# Minibinder design against neocarzinostatin

The binder covered a surface of neocarzinostatin, a protein from Actinomycetes, where several loops met exposed strands. The loops offered phenylalanine, proline, isoleucine and leucine side chains, along with aspartates and accessible backbone. The strands added an arginine near a glutamate, and a nonpolar patch of proline and valine.

Target sequence: MLKKLIGASALALALATTLQSPATADASMTVTPSTGLTDGQVVQAAVSGLNPGTTYRLGQCAEVEPGKFACSFPDIVEGQADAGGNFSTPLTVRATFPGVLFDGTAWGTVDCKVHSCEVGIGDLDLNHAADVPISFQ

Starting minibinder, 89 residues: QPPPYSIADVYNFAFDLFTKYQAQLLADPTPENLARIEELVRADFAEEREEAARKLREHGLAMSEALRKSFYNFRDAVIRLLRYVLAQQ

Here is the predicted structure of the unmutated complex.
Amino acid sequence: MLKKLIGASALALALATTLQSPATADASMTVTPSTGLTDGQVVQAAVSGLNPGTTYRLGQCAEVEPGKFACSFPDIVEGQADAGGNFSTPLTVRATFPGVLFDGTAWGTVDCKVHSCEVGIGDLDLNHAADVPISFQ
Amino acid sequence: QPPPYSIADVYNFAFDLFTKYQAQLLADPTPENLARIEELVRADFAEEREEAARKLREHGLAMSEALRKSFYNFRDAVIRLLRYVLAQQ
């Protein structure tokens, strides 16, 4: 375990690299295809860099207000990262969907031609792991 | 130390419940089956809210307003989503 503390604003990158932050998502994801989508299309999501054996949920969300995400429940896929930290799954994506905030509030209808939609993956404590923007025809 | 019960737990409960009842709805996609399922959703959320309150009391805690509201928000969301699922049939 490396225990180093370095401060300085001009060395903000060094400060960020030396601070002992809680582990956050370093996972990466591809979604294929991610553009030119149609309503009800099945895409392939492939995620790496996850915590092995941890349960994740992968689904479609939109940032409907700054810092506020509304997600679709019906097509969410749940699964465990394998021993290598990988998780892959098909996912059905929707051009529009009823959006639910993380506190359960019904936000209203998300329209991915108006809102910034993405495929995202997070753990059961709602910690974000990775996301990929998606766009519809 | 994580709290003994949080909004993330309500989210997970809601997702698991929706997944179960979506499968039951799609096995018989009728307004009658939806009405039956809606009654079960209401009962299940009430039971889970009481369990959450019990867990919190065991740690000397009261249920926060935000946590209490999340139970009602997620209950209503699950019901709306099941109605949406039926409408897509």

The binder met this surface with helices 1 and 3. All structures and effects on binding described here were computational predictions, not measurements. Each step made one or two replacements in the parent sequence, meaning the best design up to that point.

## 1. Position 18

The first step replaced F with D at position 18 in helix 1, where the ring had rested against target F73 and P74. The predicted effect was negative. The aspartate still reached target F73 but lost P74, and a short, charged side chain was probably a poor cover for these nonpolar residues. The parent sequence kept F18.

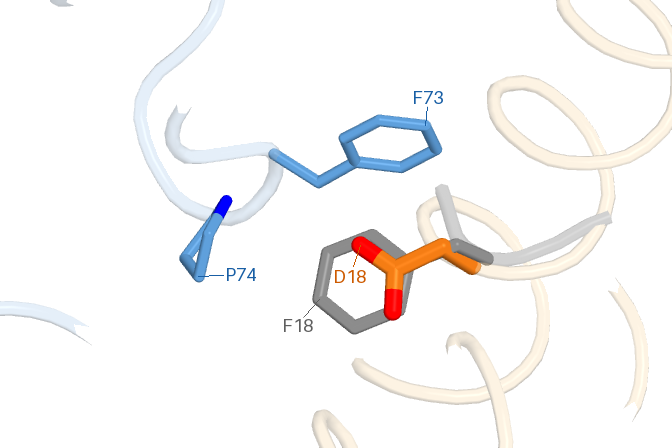
F to D at position 18 beside target F73 and P74, with the old side chain in gray, the new one in orange and target residues in blue. Each close-up shows one of several predicted models, with close polar atoms joined by dashes; a bond that most other predictions lack is treated as absent in the text.

## 2. Positions 15 and 81

This step combined F to R at position 15 with L to F at position 81. Binder F15 had touched target R57, I76 and E78, while L81, in helix 3, had touched target F73, P74 and P98. The variant was a much poorer predicted binder and was dropped.

The arginine lay against target R57, F73 and I76 and hydrogen-bonded to the I76 backbone. The new phenylalanine added target S72 and V100, while binder N73 lost its hydrogen bond to the target D103 backbone. Positive charge near target R57, extra bulk under helix 3, or both may have been responsible.

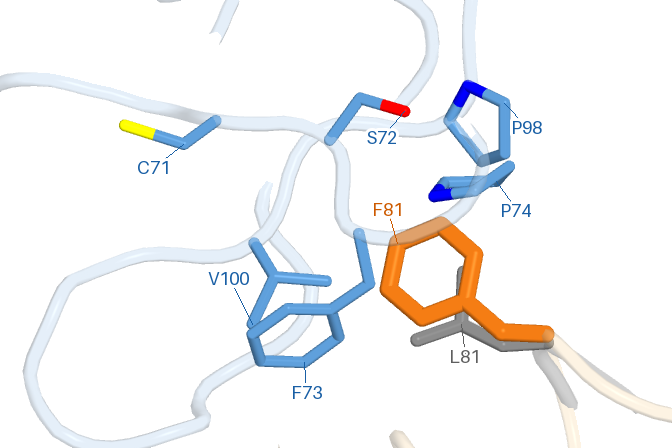
L to F at position 81, with the old binder laid onto the new pose near target S72, F73, P74, P98 and V100.

## 3. Position 6

The replacement S to A at position 6 altered a loop residue with no consistent target contact. Predicted binding was essentially unchanged. Alanine also stayed clear of the target, which likely explained the tolerance, although binder N12 stopped leaning on target L124. Serine was retained.

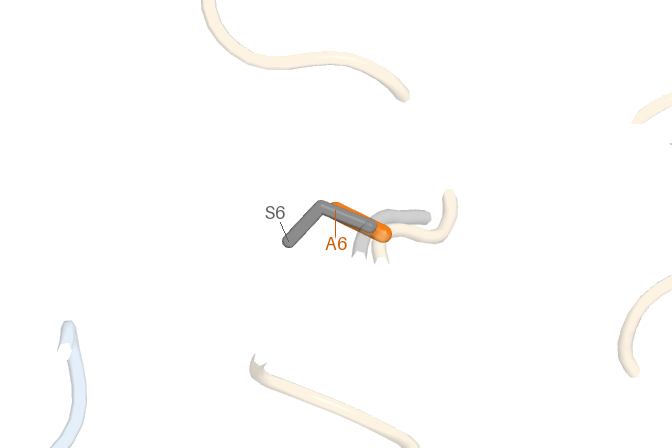
S to A at position 6, with no target residue near enough to be drawn.

## 4. Positions 12 and 15

Here N to E at position 12 accompanied F to D at position 15. Binder N12 had hydrogen-bonded to target R57 and the L124 backbone, and binder F15 had covered target R57, I76 and E78. The predicted effect was strongly negative, and neither replacement was kept.

The variant could not be placed reliably on the target, so its contacts were unknown. Losing the ring while gathering acids near target E78 was a plausible cause.

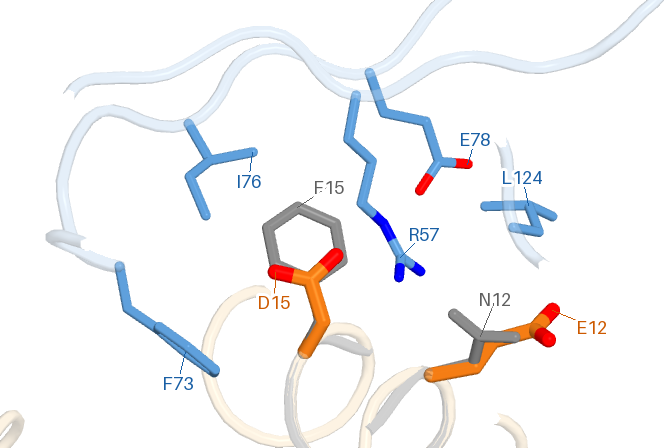
N to E at position 12 and F to D at position 15, laid onto the earlier design's pose beside target R57, F73, I76, E78 and L124.

## 5. Position 8

Binder A8 sat against target D125 and L126, and this step tried A to L at position 8. A poorer predicted binder resulted. Leucine touched the same pair, but binder N12 lost its packing against target L124, and binder N73 lost its bond to the target D103 backbone. The larger side chain may have nudged the binder out of its seat, and alanine stayed.

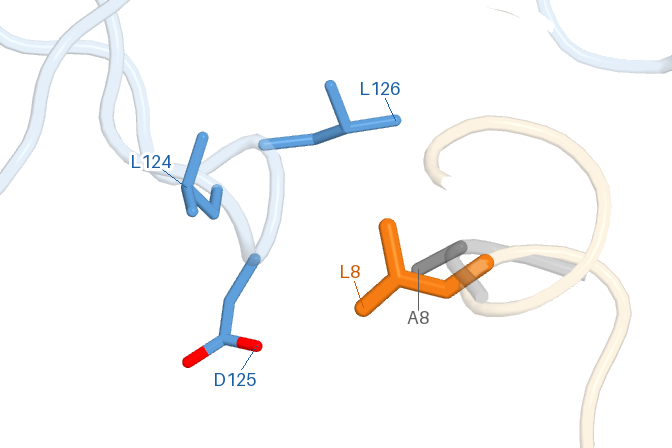
A to L at position 8 next to target L124, D125 and L126.

## 6. Positions 74 and 81

Helix 3 received F to T at position 74 and L to R at position 81. The phenylalanine had contacted target F73, F102, D103 and G104, and the leucine target F73, P74 and P98. Together they had a large negative predicted effect and were discarded.

No dependable pose emerged. Exchanging two hydrophobic side chains for polar ones probably undermined the packing around target F73, though the share of each was unknown.

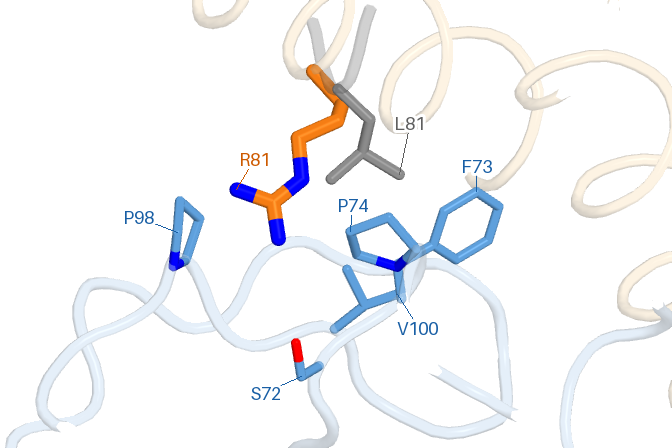
L to R at position 81 with target S72, F73, P74, P98 and V100.

## 7. Position 22

Further along helix 1 came Q to K at position 22, where glutamine had only grazed target P74. The predicted effect was positive, and the variant became the parent sequence.

Lysine made the same marginal contact, and binder N12 no longer nestled against target L124, so the contacts did not explain the gain. A longer-range attraction to the acidic target was one possibility.

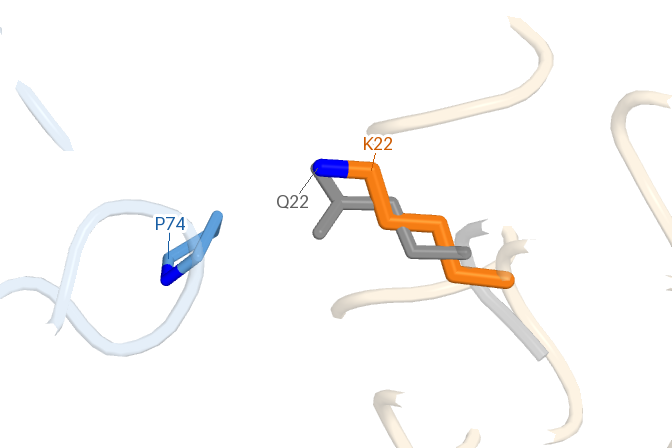
Q to K at position 22 near target P74.

## 8. Position 16

The next replacement was D to R at position 16. The aspartate had formed a salt bridge with target R57 while lying close to the like charge of target E78. This gave a better predicted binder, and R16 joined K22 in the parent sequence.

Arginine reversed the arrangement, bridging to target E78 while sitting near target R57. Both residues thus faced one attraction and one repulsion, but the longer, more flexible arginine may have balanced them better.

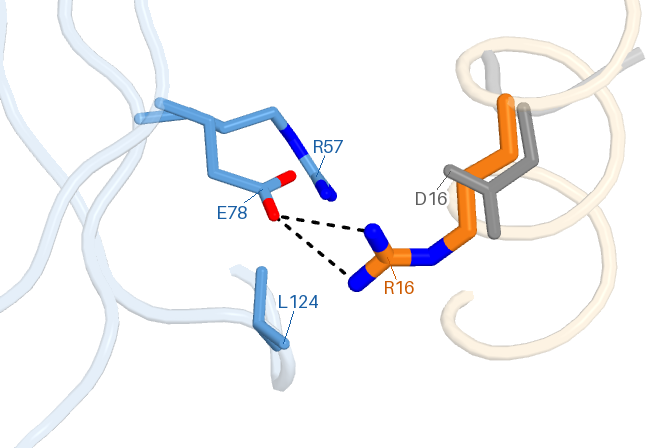
D to R at position 16 with target R57, E78 and L124.

## 9. Position 11

With Y to W at position 11, the step enlarged a ring that had lain against target F73, F102 and L126. The predicted effect was neutral, so tyrosine remained.

Tryptophan kept those neighbours and added target R57 and I76. Binder R80 also gained contact with target A106, while binder F15 lost target E78. The site apparently accepted either aromatic ring, without rewarding the additional contacts.

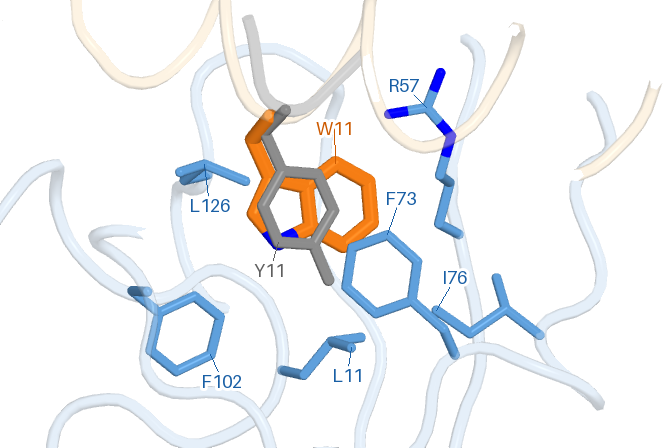
Y to W at position 11 among target R57, F73, I76, F102 and L126.

## 10. Position 14

This step made A to K at position 14, where alanine had just brushed target F73. The variant was a far poorer predicted binder and was set aside.

Lysine pressed against target F73, but binder F15 and F18 both lost that ring. Binder A8 also lost target D125, although binder R80 gained target A106. The long, charged side chain seemed to intrude on the aromatic cluster, suggesting that the alanine mattered because it was small.

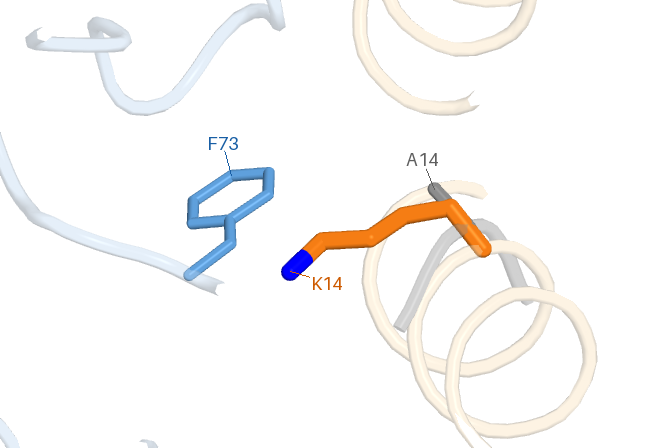
A to K at position 14 beside target F73.

## 11. Position 15

The replacement F to R at position 15 was now made alone. In this parent sequence the ring touched target R57, F73, I76 and E78. The predicted effect was negative, and phenylalanine was kept.

Arginine retained all but target E78 and hydrogen-bonded to the target F73 backbone, while binder A77 lost target V100. The new bond probably could not repay the loss of the ring and the placement of a positive charge beside target R57.

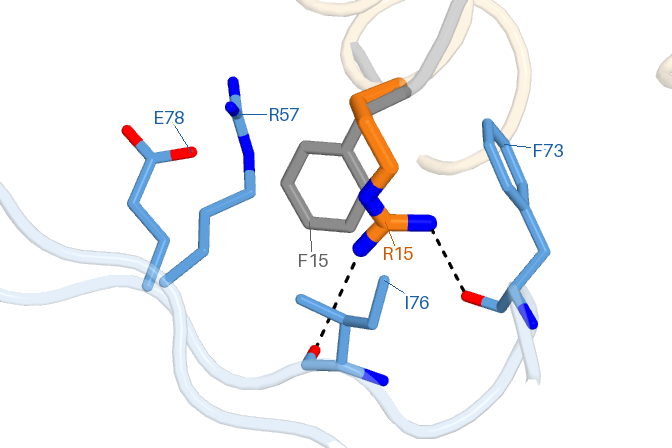
F to R at position 15 with target R57, F73, I76 and E78.

## 12. Position 74

Binder F74 spanned target F73, F102, D103 and G104 before the replacement F to E at position 74. The predicted effect was sharply negative, leaving the parent sequence as it was.

Glutamate stayed against target D103 and G104 and bonded to the G104 backbone, but lost both target rings. Binder N73 lost its bond to target D103 and binder A77 left target V100, while binder R80 reached target A106. Lost aromatic packing, perhaps compounded by an acid near target D103, was the likely cause.

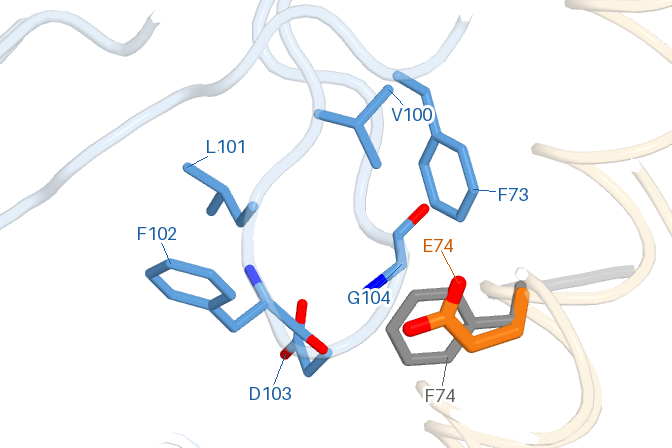
F to E at position 74 near target F73, V100, F102, D103 and G104.

## 13. Positions 15 and 81

This step paired F to V at position 15 with L to F at position 81. The old phenylalanine had met target R57, F73, I76 and E78, and the leucine target F73, P74 and P98. The result was a much poorer predicted binder that was not carried forward.

Valine lost target E78, and binder F81 again extended to target S72 and V100. Binder A14 settled against target F73, while binder A8 lost target D125. Shrinking one helix's side chain while enlarging the other's may have spoiled the fit, but neither replacement was tested alone.

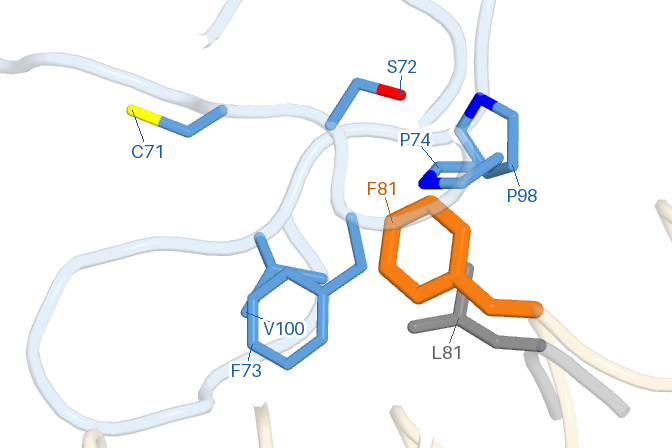
L to F at position 81 beside target S72, F73, P74, P98 and V100.

## 14. Positions 16 and 74

Next, R to E at position 16 was combined with F to M at position 74. The arginine had bridged to target E78 near R57, and the phenylalanine had touched target F73, F102, D103 and G104. The predicted effect was negative, and both were dropped.

Glutamate found no lasting partner, and methionine touched only target G104. Either the missing salt bridge or the reduced packing could have accounted for the decline.

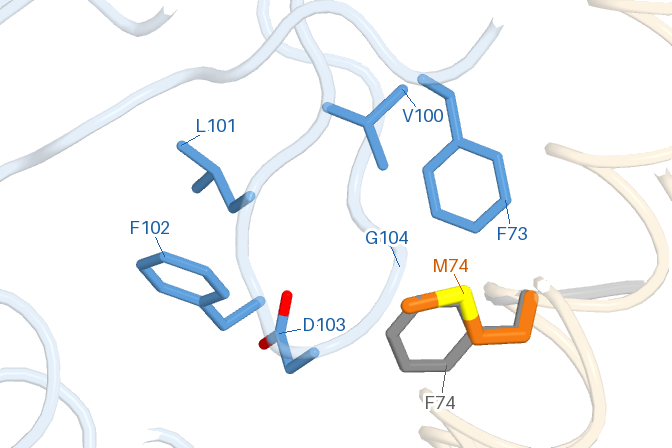
F to M at position 74 with target F73, V100, F102, D103 and G104.

## 15. Positions 12 and 80

The replacements were N to D at position 12 and R to E at position 80. The asparagine had hydrogen-bonded to target R57 and the L124 backbone, while the arginine, in helix 3, had scarcely reached target A106. The variant was a better predicted binder, and both entered the parent sequence.

Aspartate formed a salt bridge with target R57, though it lay near target E78, and glutamate remained at the fringe of target A106. Binder A14 gained target F73, and binder F74 lost target F102. The salt bridge was the most visible candidate, but this step could not separate the two replacements.

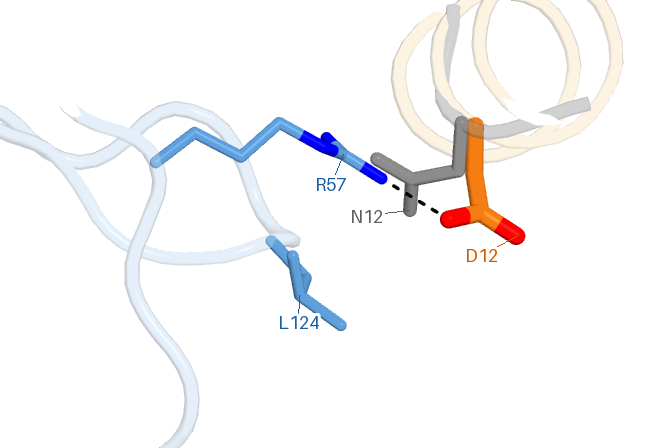
N to D at position 12 near target R57 and L124.

## 16. Position 12

The replacement D to N at position 12 removed the charge that had paired with target R57, leaving binder E80 in place. Predicted binding stayed about level, and the parent sequence kept aspartate.

Asparagine restored the hydrogen bonds to target R57 and the L124 backbone and rested against L124. The salt bridge therefore seemed dispensable, which pointed to binder E80 as the likelier source of the previous gain. Its faint target contact offered no explanation.

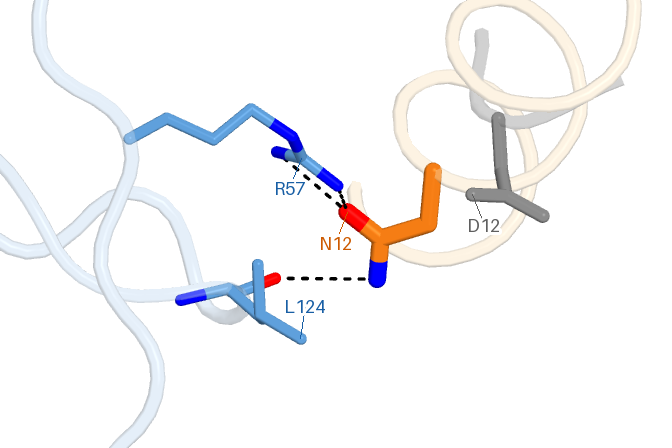
D to N at position 12 near target R57 and L124.

## 17. Position 7

Near the start of helix 1, I to L at position 7 changed a residue that had skimmed target F102 and D103. The predicted effect was negligible. Leucine made firmer contact with target D103, but such a conservative change at the rim probably mattered little, and isoleucine stayed.

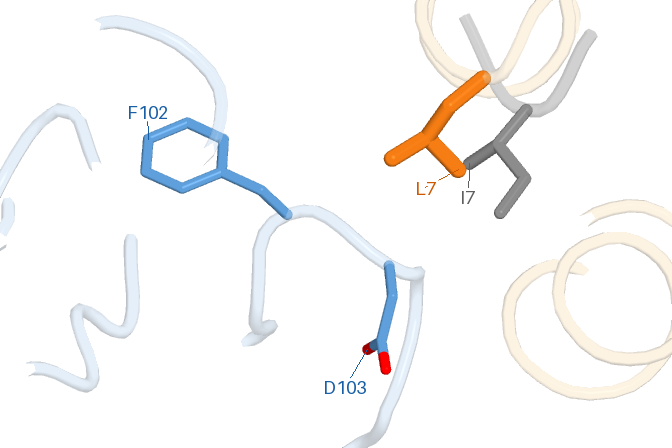
I to L at position 7 beside target F102 and D103.

## The resulting design

The best design came from step 15 and was a far better predicted binder than the start, with a confidently modelled interface. It carried N to D at position 12, D to R at position 16, Q to K at position 22 and R to E at position 80. In this model, binder K22 hydrogen-bonded to the target P74 backbone.

Final sequence: QPPPYSIADVYDFAFRLFTKYKAQLLADPTPENLARIEELVRADFAEEREEAARKLREHGLAMSEALRKSFYNFRDAVIELLRYVLAQQ

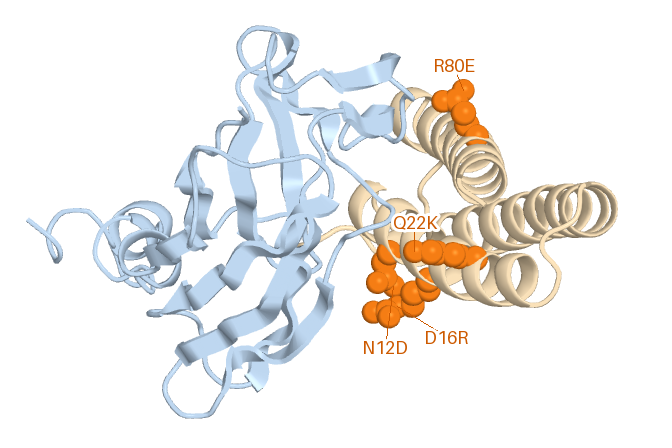
The whole final complex, with the target in pale blue, the binder in pale orange and side chains that differ from the start as orange spheres.

## What the target wanted

The predictions favored a hydrophobic core around target F73, built from binder F15, F18, F74 and L81, with tyrosine or tryptophan at position 11. Alanine suited binder positions 8 and 14. Binder N73 bonded to target D103 and T105, and binder A77 and Y84 covered target V100 and P98, although these positions were never varied.

Charge was favored at the edges: arginine at binder position 16 facing target E78, lysine at 22 and probably glutamate at 80. At position 12, aspartate and asparagine served about equally as partners for target R57.

The predictions disfavored the charged residues tried at binder positions 14, 15, 18 and 74, even where they added a hydrogen bond, as well as extra bulk at position 8. Variants with phenylalanine or arginine at position 81 also fared badly, though always alongside another replacement.